# Editing a nanobody against a DUF4160 domain-containing protein

Target, a DUF4160 domain-containing protein from an Acidobacteriota bacterium: MPTVLRQAAFDFMVYTHDHLPAHVHIWKGGNELIVNLGDDAASAAVRENNGMSRAEAKRAWQIVVAQRDFLLEEWRSIHGNEEA

Starting nanobody, numbered sequentially along the chain: QVQLVESGGGSVQAGGSLRLSCAASGSRRSIRVMGWFRQAPGKEREGVAALLTIGGSTYYADSVKGRFTVSLDNAKNTVYLQMNSLKPEDTALYYCAASSVYDVEILSESSYDYWGQGTQVTVSA

This is the structural model for those sequences.
């Protein structure tokens, strides 16, 4: 199960076979948002919105910004390419 | 499958200290959160302390802040609960818990998938 964070009924997922740039898949109610984590906290950006409302996409994005350090650590741990 | 085994429980006078240990074994690669819960007779089980296995952030119930410290030995896959300045109100069965998911309700028992059998802590007046 690729979920690494659960908050506000969103599941935040990092898949093992996904590739750079570092990103997270957010699921709620069968809908998906994909957010690039960016090079720093200010640069996280929505890559793709697959069915989330505008309001839920904004909330999910805000959580990604707030939890970015945790999500990036999980990306690096799962993909191994930044922590030898 | 993750198995959790608690140890270190016992009886102590008020003001004393105890250190609980919880060893995790099995498929432990995906454990992201470890925590301690307790259940006093006739009460609901409540979260006491927890930590993230990556980054090391710690979380405490208000009732134990400043008295209890949670820590992790990653090499041994063992979480500890150092309990200082113990009070009779701390008397409970203490459980270790673990999850593969960081749920931000980190002191909620519904956030955890794996549970130990519990170790008794008794604090005399």
């Amino acid at each position: 199960m690729p979920t690494v964070l659960r908050q506000a009924a969103f599941d935040f997922m990092v898949y093992t076979h996904d590739h750079l740039p570092a990103h997270v898949h957010i699921w709620k109610g069968g809908n998906e948002l994909i957010v690039n984590l960016g090079d720093d906290a200010a640069s996280a950006a929505v890559r793709e919105n697959n069915g989330m409302s505008r309001a839920e996409a904004k909330r999910a994005w805000q959580i990604v910004v707030a939890q970015r350090d945790f999500l990036l650590e999980e990306w690096r741990s799962i993909h191994g390419n930044e922590e030898a | 499958q993750v198995q959790l085994v608690e140890s270190g429980g016992g009886s102590v006078q008020a003001g004393g200290s105890l250190r609980l240990s919880c060893a995790a074994s099995g498929s432990r690669r995906s454990i992201r959160v470890m925590g301690w819960f307790r259940q006093a007779p006739g009460k609901e089980r409540e979260g006491v302390a927890a930590l993230l296995t990556i980054g090391g952030s710690t979380y405490y119930a208000d009732s134990v802040k400043g008295r209890f410290t949670v820590s992790l030995d990653n090499a041994k896959n063992t979480v500890y609960l150092q309990m200082n300045s113990l009070k009779p109100e701390d008397t409970a069965l203490y459980y270790c818990a673990a999850s593969s998911v960081y749920d931000v309700e980190i002191l909620s028992e519904s956030s955890y998938d794996y549970w130990g059998q519990g170790t008794q802590v008794t604090v005399s007046a």

All structures and binding effects here are computed predictions, not experimental measurements.

## 1. Tryptophan in place of Val101

With tryptophan in place of the nanobody's Val101, predicted affinity decreases relative to the starting design, which is the current lead. This CDR3 valine nestles against target Thr3, Leu5 and Arg6, whereas the variant cannot be placed reliably. The indole ring is probably too bulky for that space.

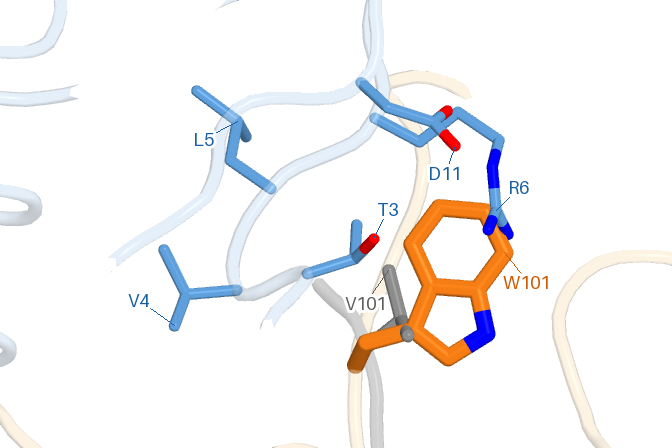
Tryptophan (orange) in place of Val101 (gray), overlaid on the lead's pose, with target Thr3, Val4, Leu5, Arg6 and Asp11 in blue. These views use one predicted model apiece and draw its polar contacts as dashes; some don't hold up in repeat predictions, and the text doesn't count them.

## 2. Glutamate in place of Val101

The variant with glutamate in place of Val101 is predicted to bind less favorably than the current lead. Its position on the target is uncertain. Although target Arg6 is nearby, the surface that valine covers seems to prefer hydrocarbon to a charge that must shed water.

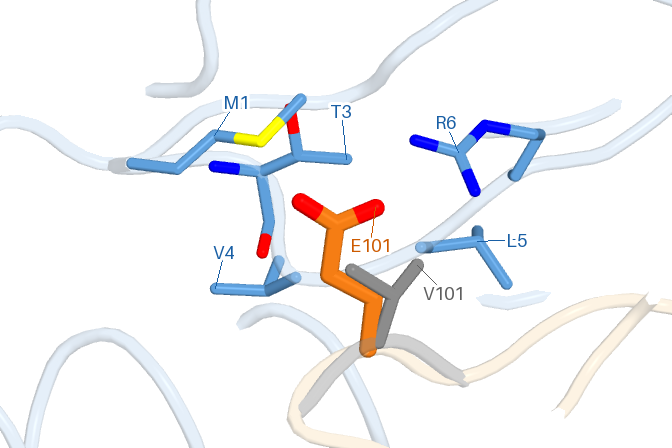
Glutamate in place of Val101, overlaid on the lead's pose near target Thr3, Leu5 and Arg6.

## 3. Valine in place of Arg28, proline in place of Val104

Here valine in place of Arg28 and proline in place of Val104 are examined together, and predicted binding is diminished. Arg28, in CDR1, has no lasting target contact. Val104, in CDR3, touches target Gln7 and forms a backbone hydrogen bond with target Arg6. The variant has no dependable binding mode, and the two effects cannot be separated.

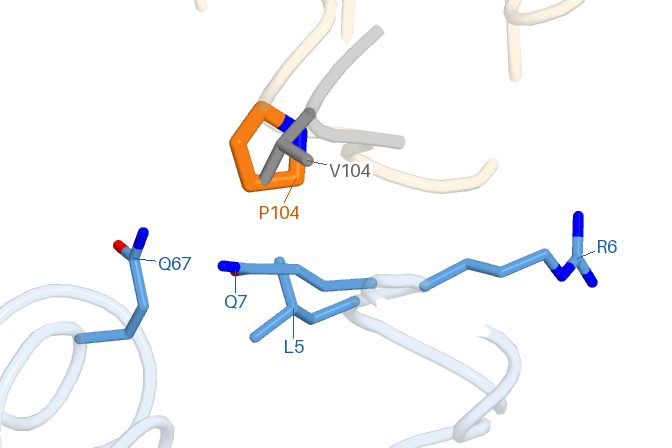
Proline in place of Val104, with target Leu5, Arg6, Gln7 and Gln67.

## 4. Aspartate in place of Tyr102

With aspartate in place of Tyr102, computed affinity falls below the current lead's. This CDR3 tyrosine pairs its backbone with target Val4 and Arg6 and lies against target Leu5 and Phe70. The variant's placement is unclear, plausibly because a short, charged side chain cannot cover those hydrophobic residues.

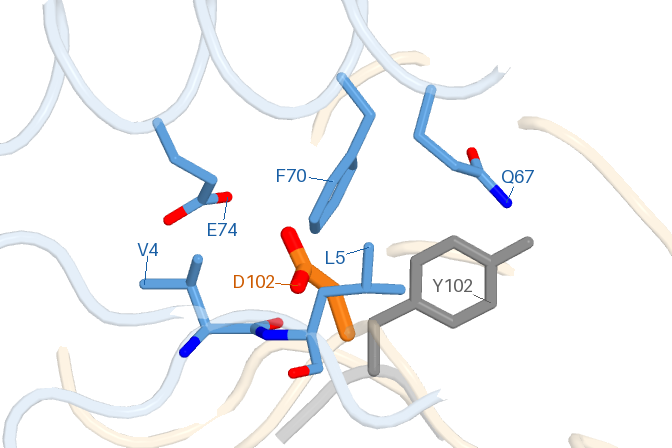
Aspartate in place of Tyr102, overlaid on the lead's pose near target Val4, Leu5 and Phe70.

## 5. Alanine in place of Val104

The variant with alanine in place of Val104 is modelled to bind about as favorably as the current lead. Alanine keeps the backbone bond to target Arg6 and the contact with target Gln7, suggesting that valine's extra methyl groups add little. The lead keeps valine.

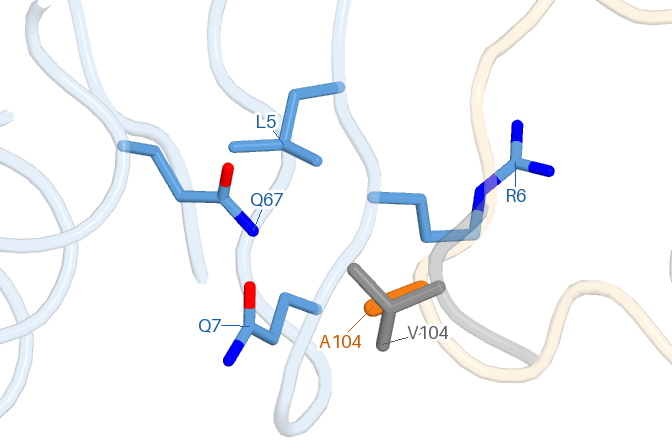
Alanine in place of Val104, with target Leu5, Arg6 and Gln7.

## 6. Leucine in place of Met34

Leucine in place of Met34, in CDR1, enhances predicted binding, and this variant becomes the current lead. Neither residue touches the target consistently, so contacts do not explain the gain. An indirect effect on the loop's support is possible.

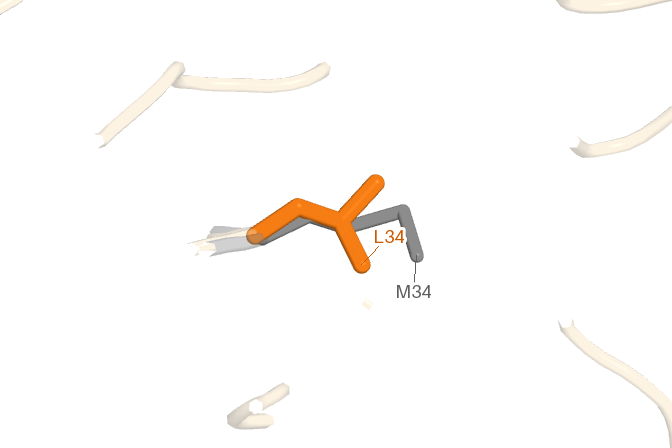
Leucine in place of Met34, with no target residue close enough to show.

## 7. Tyrosine in place of Asp103

With tyrosine in place of Asp103, predicted affinity drops sharply from the current lead's. This CDR3 aspartate rests against target Arg6, while the variant finds no clear position. A small acidic residue may suit the arginine's positive charge, or help shape the loop, in a way that a large neutral ring cannot.

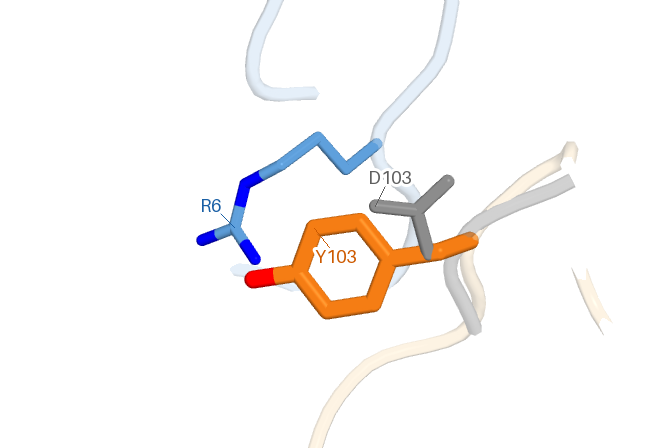
Tyrosine in place of Asp103, overlaid on the lead's pose beside target Arg6.

## 8. Leucine in place of Gly55, asparagine in place of Ser111

The variant with leucine in place of Gly55 and asparagine in place of Ser111 is predicted to bind far more favorably than the current lead. Both edits are carried forward. In CDR2, glycine only grazes target Glu73, whereas leucine reaches target Asp69 and Phe70. Nanobody Arg29 also gains a hydrogen bond to the backbone of target Ile78.

Position 111, in CDR3, has no persistent contact before or after. Added hydrophobic cover on target Phe70 is a plausible explanation, but neither edit is tested alone.

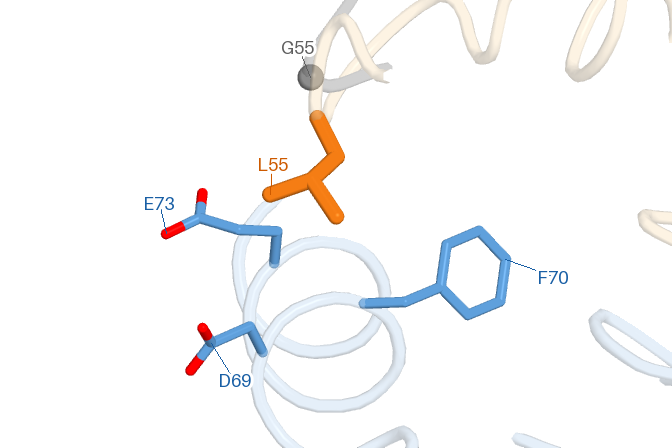
Leucine in place of Gly55, with target Asp69, Phe70 and Glu73.

## 9. Tyrosine in place of Arg32

Here tyrosine is examined in place of Arg32, and it greatly diminishes predicted binding. In the current lead, this CDR1 arginine leans on target Val4 and Glu74, forming a salt bridge with the latter. Tyrosine cannot supply that charge, which may be why the variant has no well-defined placement.

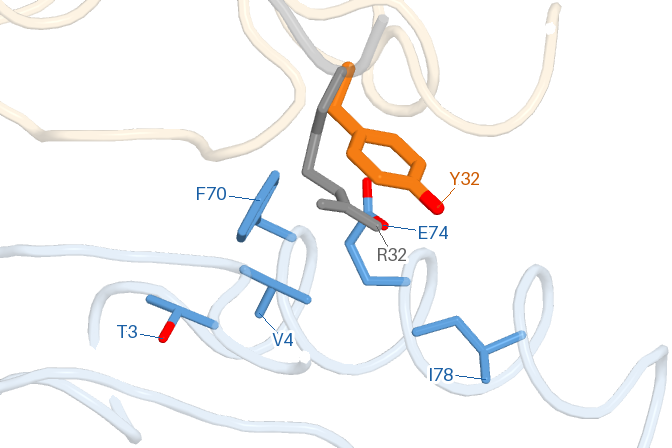
Tyrosine in place of Arg32, overlaid on the lead's pose near target Val4, Phe70 and Glu74.

## 10. Tyrosine in place of Asp103, revisited

With tyrosine in place of Asp103, now alongside Leu55 and Asn111, computed affinity again falls steeply. Aspartate's contact with target Arg6 gives way to an uncertain complex. The gains elsewhere apparently cannot compensate.

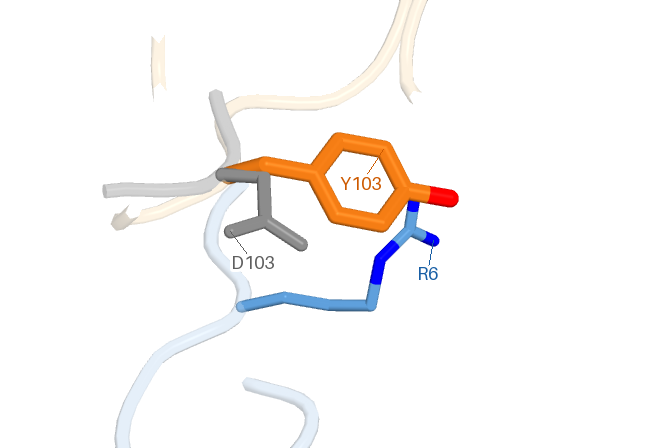
Tyrosine in place of Asp103, overlaid on the updated lead's pose beside target Arg6.

## 11. Isoleucine in place of Arg28

The variant with isoleucine in place of Arg28 is predicted to bind far less favorably than the current lead. It cannot be positioned with confidence, yet the arginine has no steady partner in this lead, so contacts leave the loss unexplained. Its charge might help attract the target's acidic helical face.

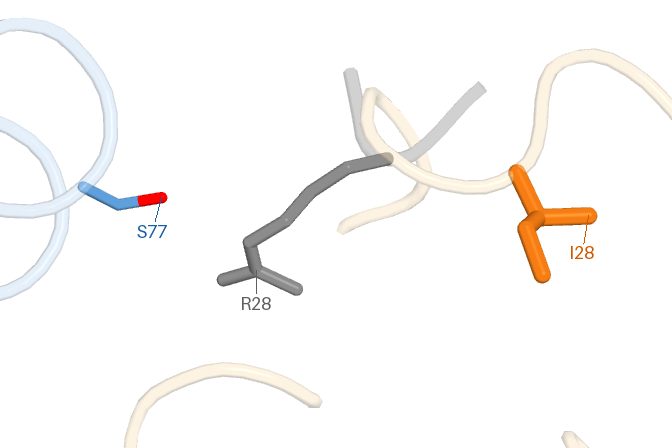
Isoleucine in place of Arg28, overlaid on the lead's pose near target Ser77.

## 12. Proline in place of Val104

Proline in place of Val104, now examined alone, enhances predicted binding and joins the current lead. Lacking an amide hydrogen, proline gives up the backbone bond to target Arg6, but it keeps contact with target Gln7 and adds Leu5. Elsewhere, nanobody Ile54 meets target Phe70, while nanobody Asp103 eases away from target Arg6.

New packing and a stiffer loop may outweigh the lost bond. This casts suspicion on the Arg28 edit in variant 3, although the backgrounds differ.

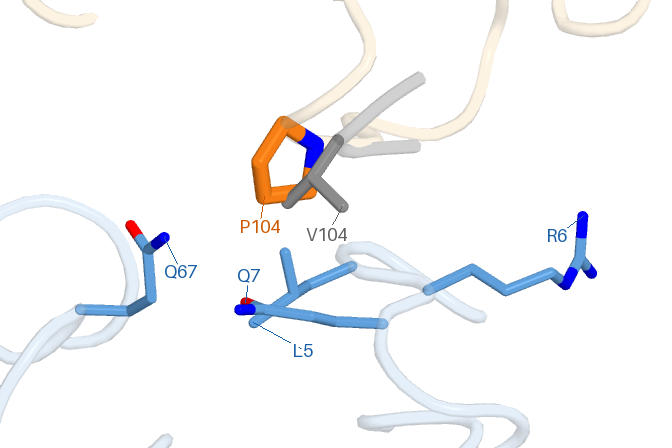
Proline in place of Val104, with target Leu5, Arg6, Gln7 and Gln67.

## 13. Glycine in place of Arg28, serine in place of Arg29

With glycine in place of Arg28 and serine in place of Arg29, predicted affinity decreases from the current lead's. Arg29's contact with target Ile78 disappears, and neither new CDR1 residue engages the target steadily. Nanobody Ile54 trades target Phe70 for Ser77. Lost packing or lost positive charge could be responsible, and neither edit can be singled out.

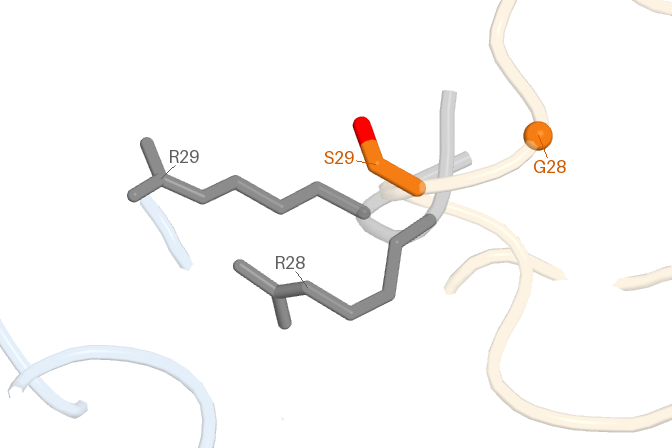
Glycine and serine in place of Arg28 and Arg29, with the lead overlaid on the variant's pose and no target residue near enough to show.

## 14. Leucine in place of Asp103

The variant with leucine in place of Asp103 is computed to bind much less favorably than the current lead. Its placement is unreliable, although aspartate now only brushes target Arg6. So light a contact hardly explains the loss; as with tyrosine, charge or loop shape may matter more.

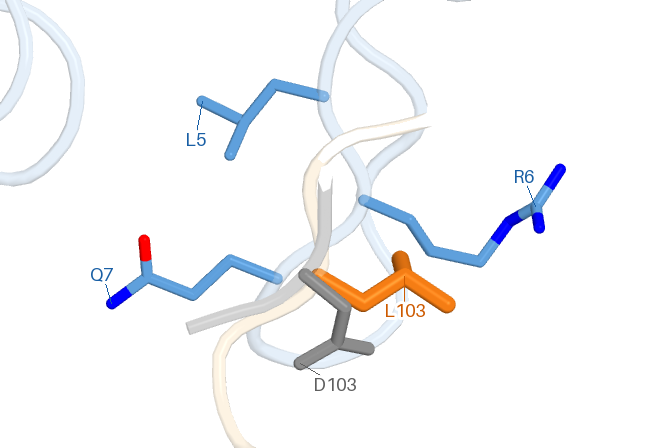
Leucine in place of Asp103, overlaid on the lead's pose near target Leu5, Arg6 and Gln7.

## 15. Phenylalanine in place of Tyr102

Phenylalanine in place of Tyr102 leaves predicted binding essentially unaffected, and the current lead keeps tyrosine. The backbone bonds to target Val4 and Arg6 persist, as do the contacts with target Leu5 and Phe70. The hydroxyl therefore appears dispensable.

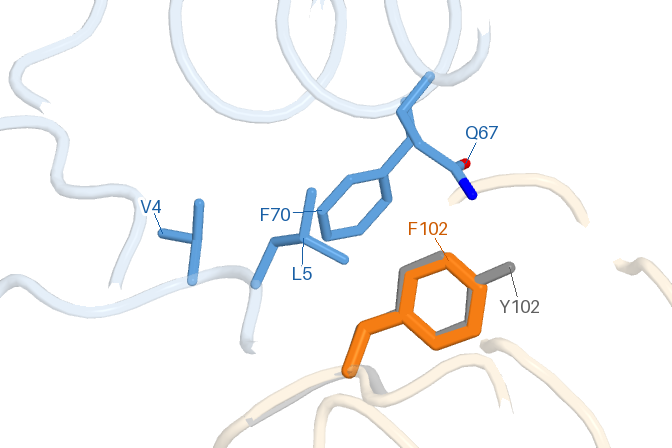
Phenylalanine in place of Tyr102, with target Val4, Leu5, Gln67 and Phe70.

## 16. Arginine in place of Ile31

With arginine in place of Ile31, in CDR1, computed affinity increases, and this variant becomes the current lead. Neither side chain holds a target contact, so the cause is unclear. Arginine might add longer-range attraction to the target's acidic residues.

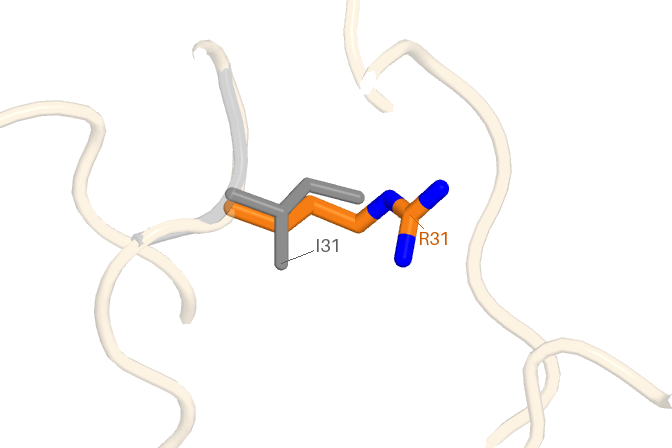
Arginine in place of Ile31, with no target residue close enough to show.

## 17. Isoleucine in place of Tyr102

The variant with isoleucine in place of Tyr102 is modelled to bind far less favorably than the current lead. No trustworthy arrangement replaces tyrosine's backbone pairing and its fit against target Leu5 and Phe70. Since phenylalanine is tolerated, the site seems to need a flat aromatic ring, beyond mere hydrophobicity.

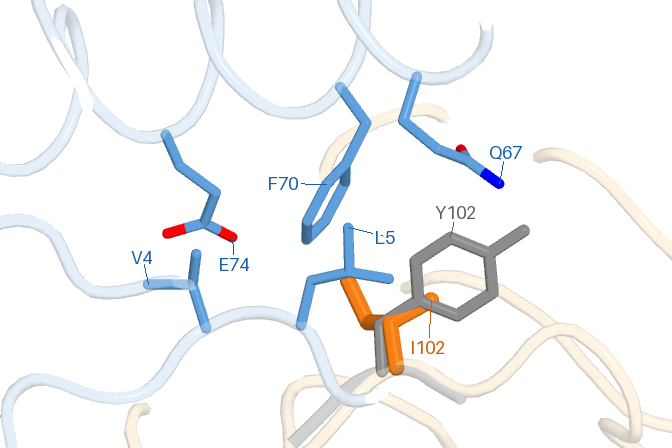
Isoleucine in place of Tyr102, overlaid on the lead's pose near target Val4, Leu5 and Phe70.

## 18. Leucine in place of both Val101 and Tyr102

Here leucine is examined in place of both Val101 and Tyr102, and predicted binding is greatly diminished. The nanobody shifts from the current lead's position. Residue 101 loses target Thr3, Leu5 and Arg6, while residue 102 abandons its backbone pairing to lie against target Glu73 and Glu74.

Nanobody Leu52 reaches target Asp69, and nanobody Thr53 and Ile54 gain backbone hydrogen bonds to target Glu73. However, Arg29 and Arg32 in CDR1 lose packing contacts. The new helical contacts seem a poor exchange for the strand pairing, though neither edit is isolated.

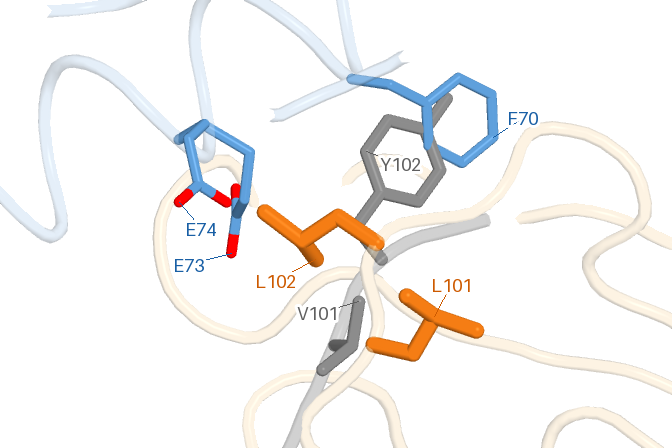
Leucines in place of Val101 and Tyr102, with the lead overlaid on the variant's pose near target Phe70, Glu73 and Glu74.

## 19. Isoleucine in place of Val101

With isoleucine in place of Val101, predicted affinity is roughly maintained, and the current lead stands. Isoleucine preserves the contacts with target Thr3, Leu5 and Arg6 and also reaches target Met1. The site apparently accepts one more carbon without rewarding it.

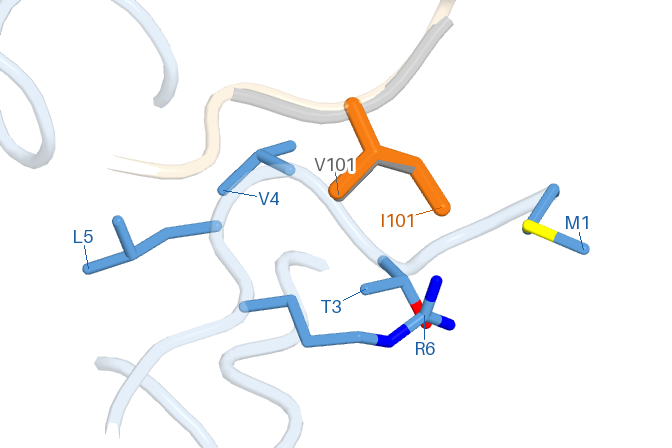
Isoleucine in place of Val101, with target Met1, Thr3, Leu5 and Arg6.

## The final design

The best design is variant 16, which carries Arg31, Leu34, Leu55, Pro104 and Asn111 and is predicted to bind far more favorably than the starting nanobody.

Its sequence: QVQLVESGGGSVQAGGSLRLSCAASGSRRSRRVLGWFRQAPGKEREGVAALLTILGSTYYADSVKGRFTVSLDNAKNTVYLQMNSLKPEDTALYYCAASSVYDPEILSESNYDYWGQGTQVTVSA

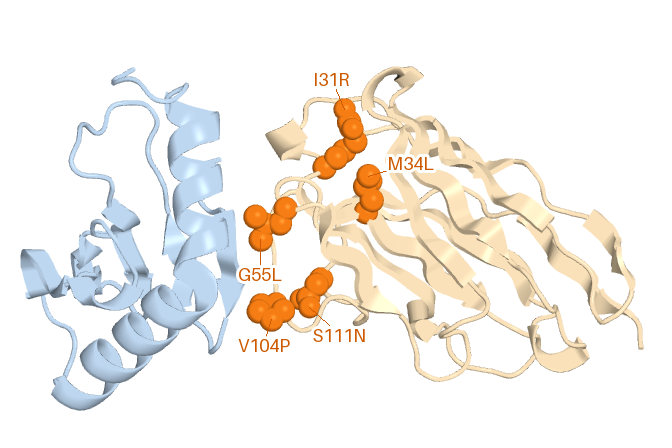
The final complex, with the target pale blue, the nanobody pale orange and side chains that differ from the start as orange spheres.

## What this target wants from a binder

The predictions favor a binder that grips both the target's N-terminal strand and its helical face. Along the strand, they favor valine or isoleucine at nanobody position 101 and an aromatic ring at 102, whose backbone pairs with target Val4 and Arg6. Aspartate is preferred at 103, and proline at 104, against target Leu5 and Gln7.

On the helical face, they favor hydrophobic CDR2 residues (Leu52, Ile54 and Leu55) around target Phe70, together with an arginine-rich CDR1. In the confidently modelled final complex, nanobody Arg28 and Arg32 form salt bridges with target Glu74, Arg28 hydrogen-bonds to target Ser77, and Arg29 touches target Ile78. Nanobody Arg31 and Leu34 are favored without steady contacts.

The predictions disfavor tryptophan or glutamate at 101, nonaromatic residues at 102, bulky neutral residues at 103 and the removal of CDR1 arginines, even one that appears to touch nothing.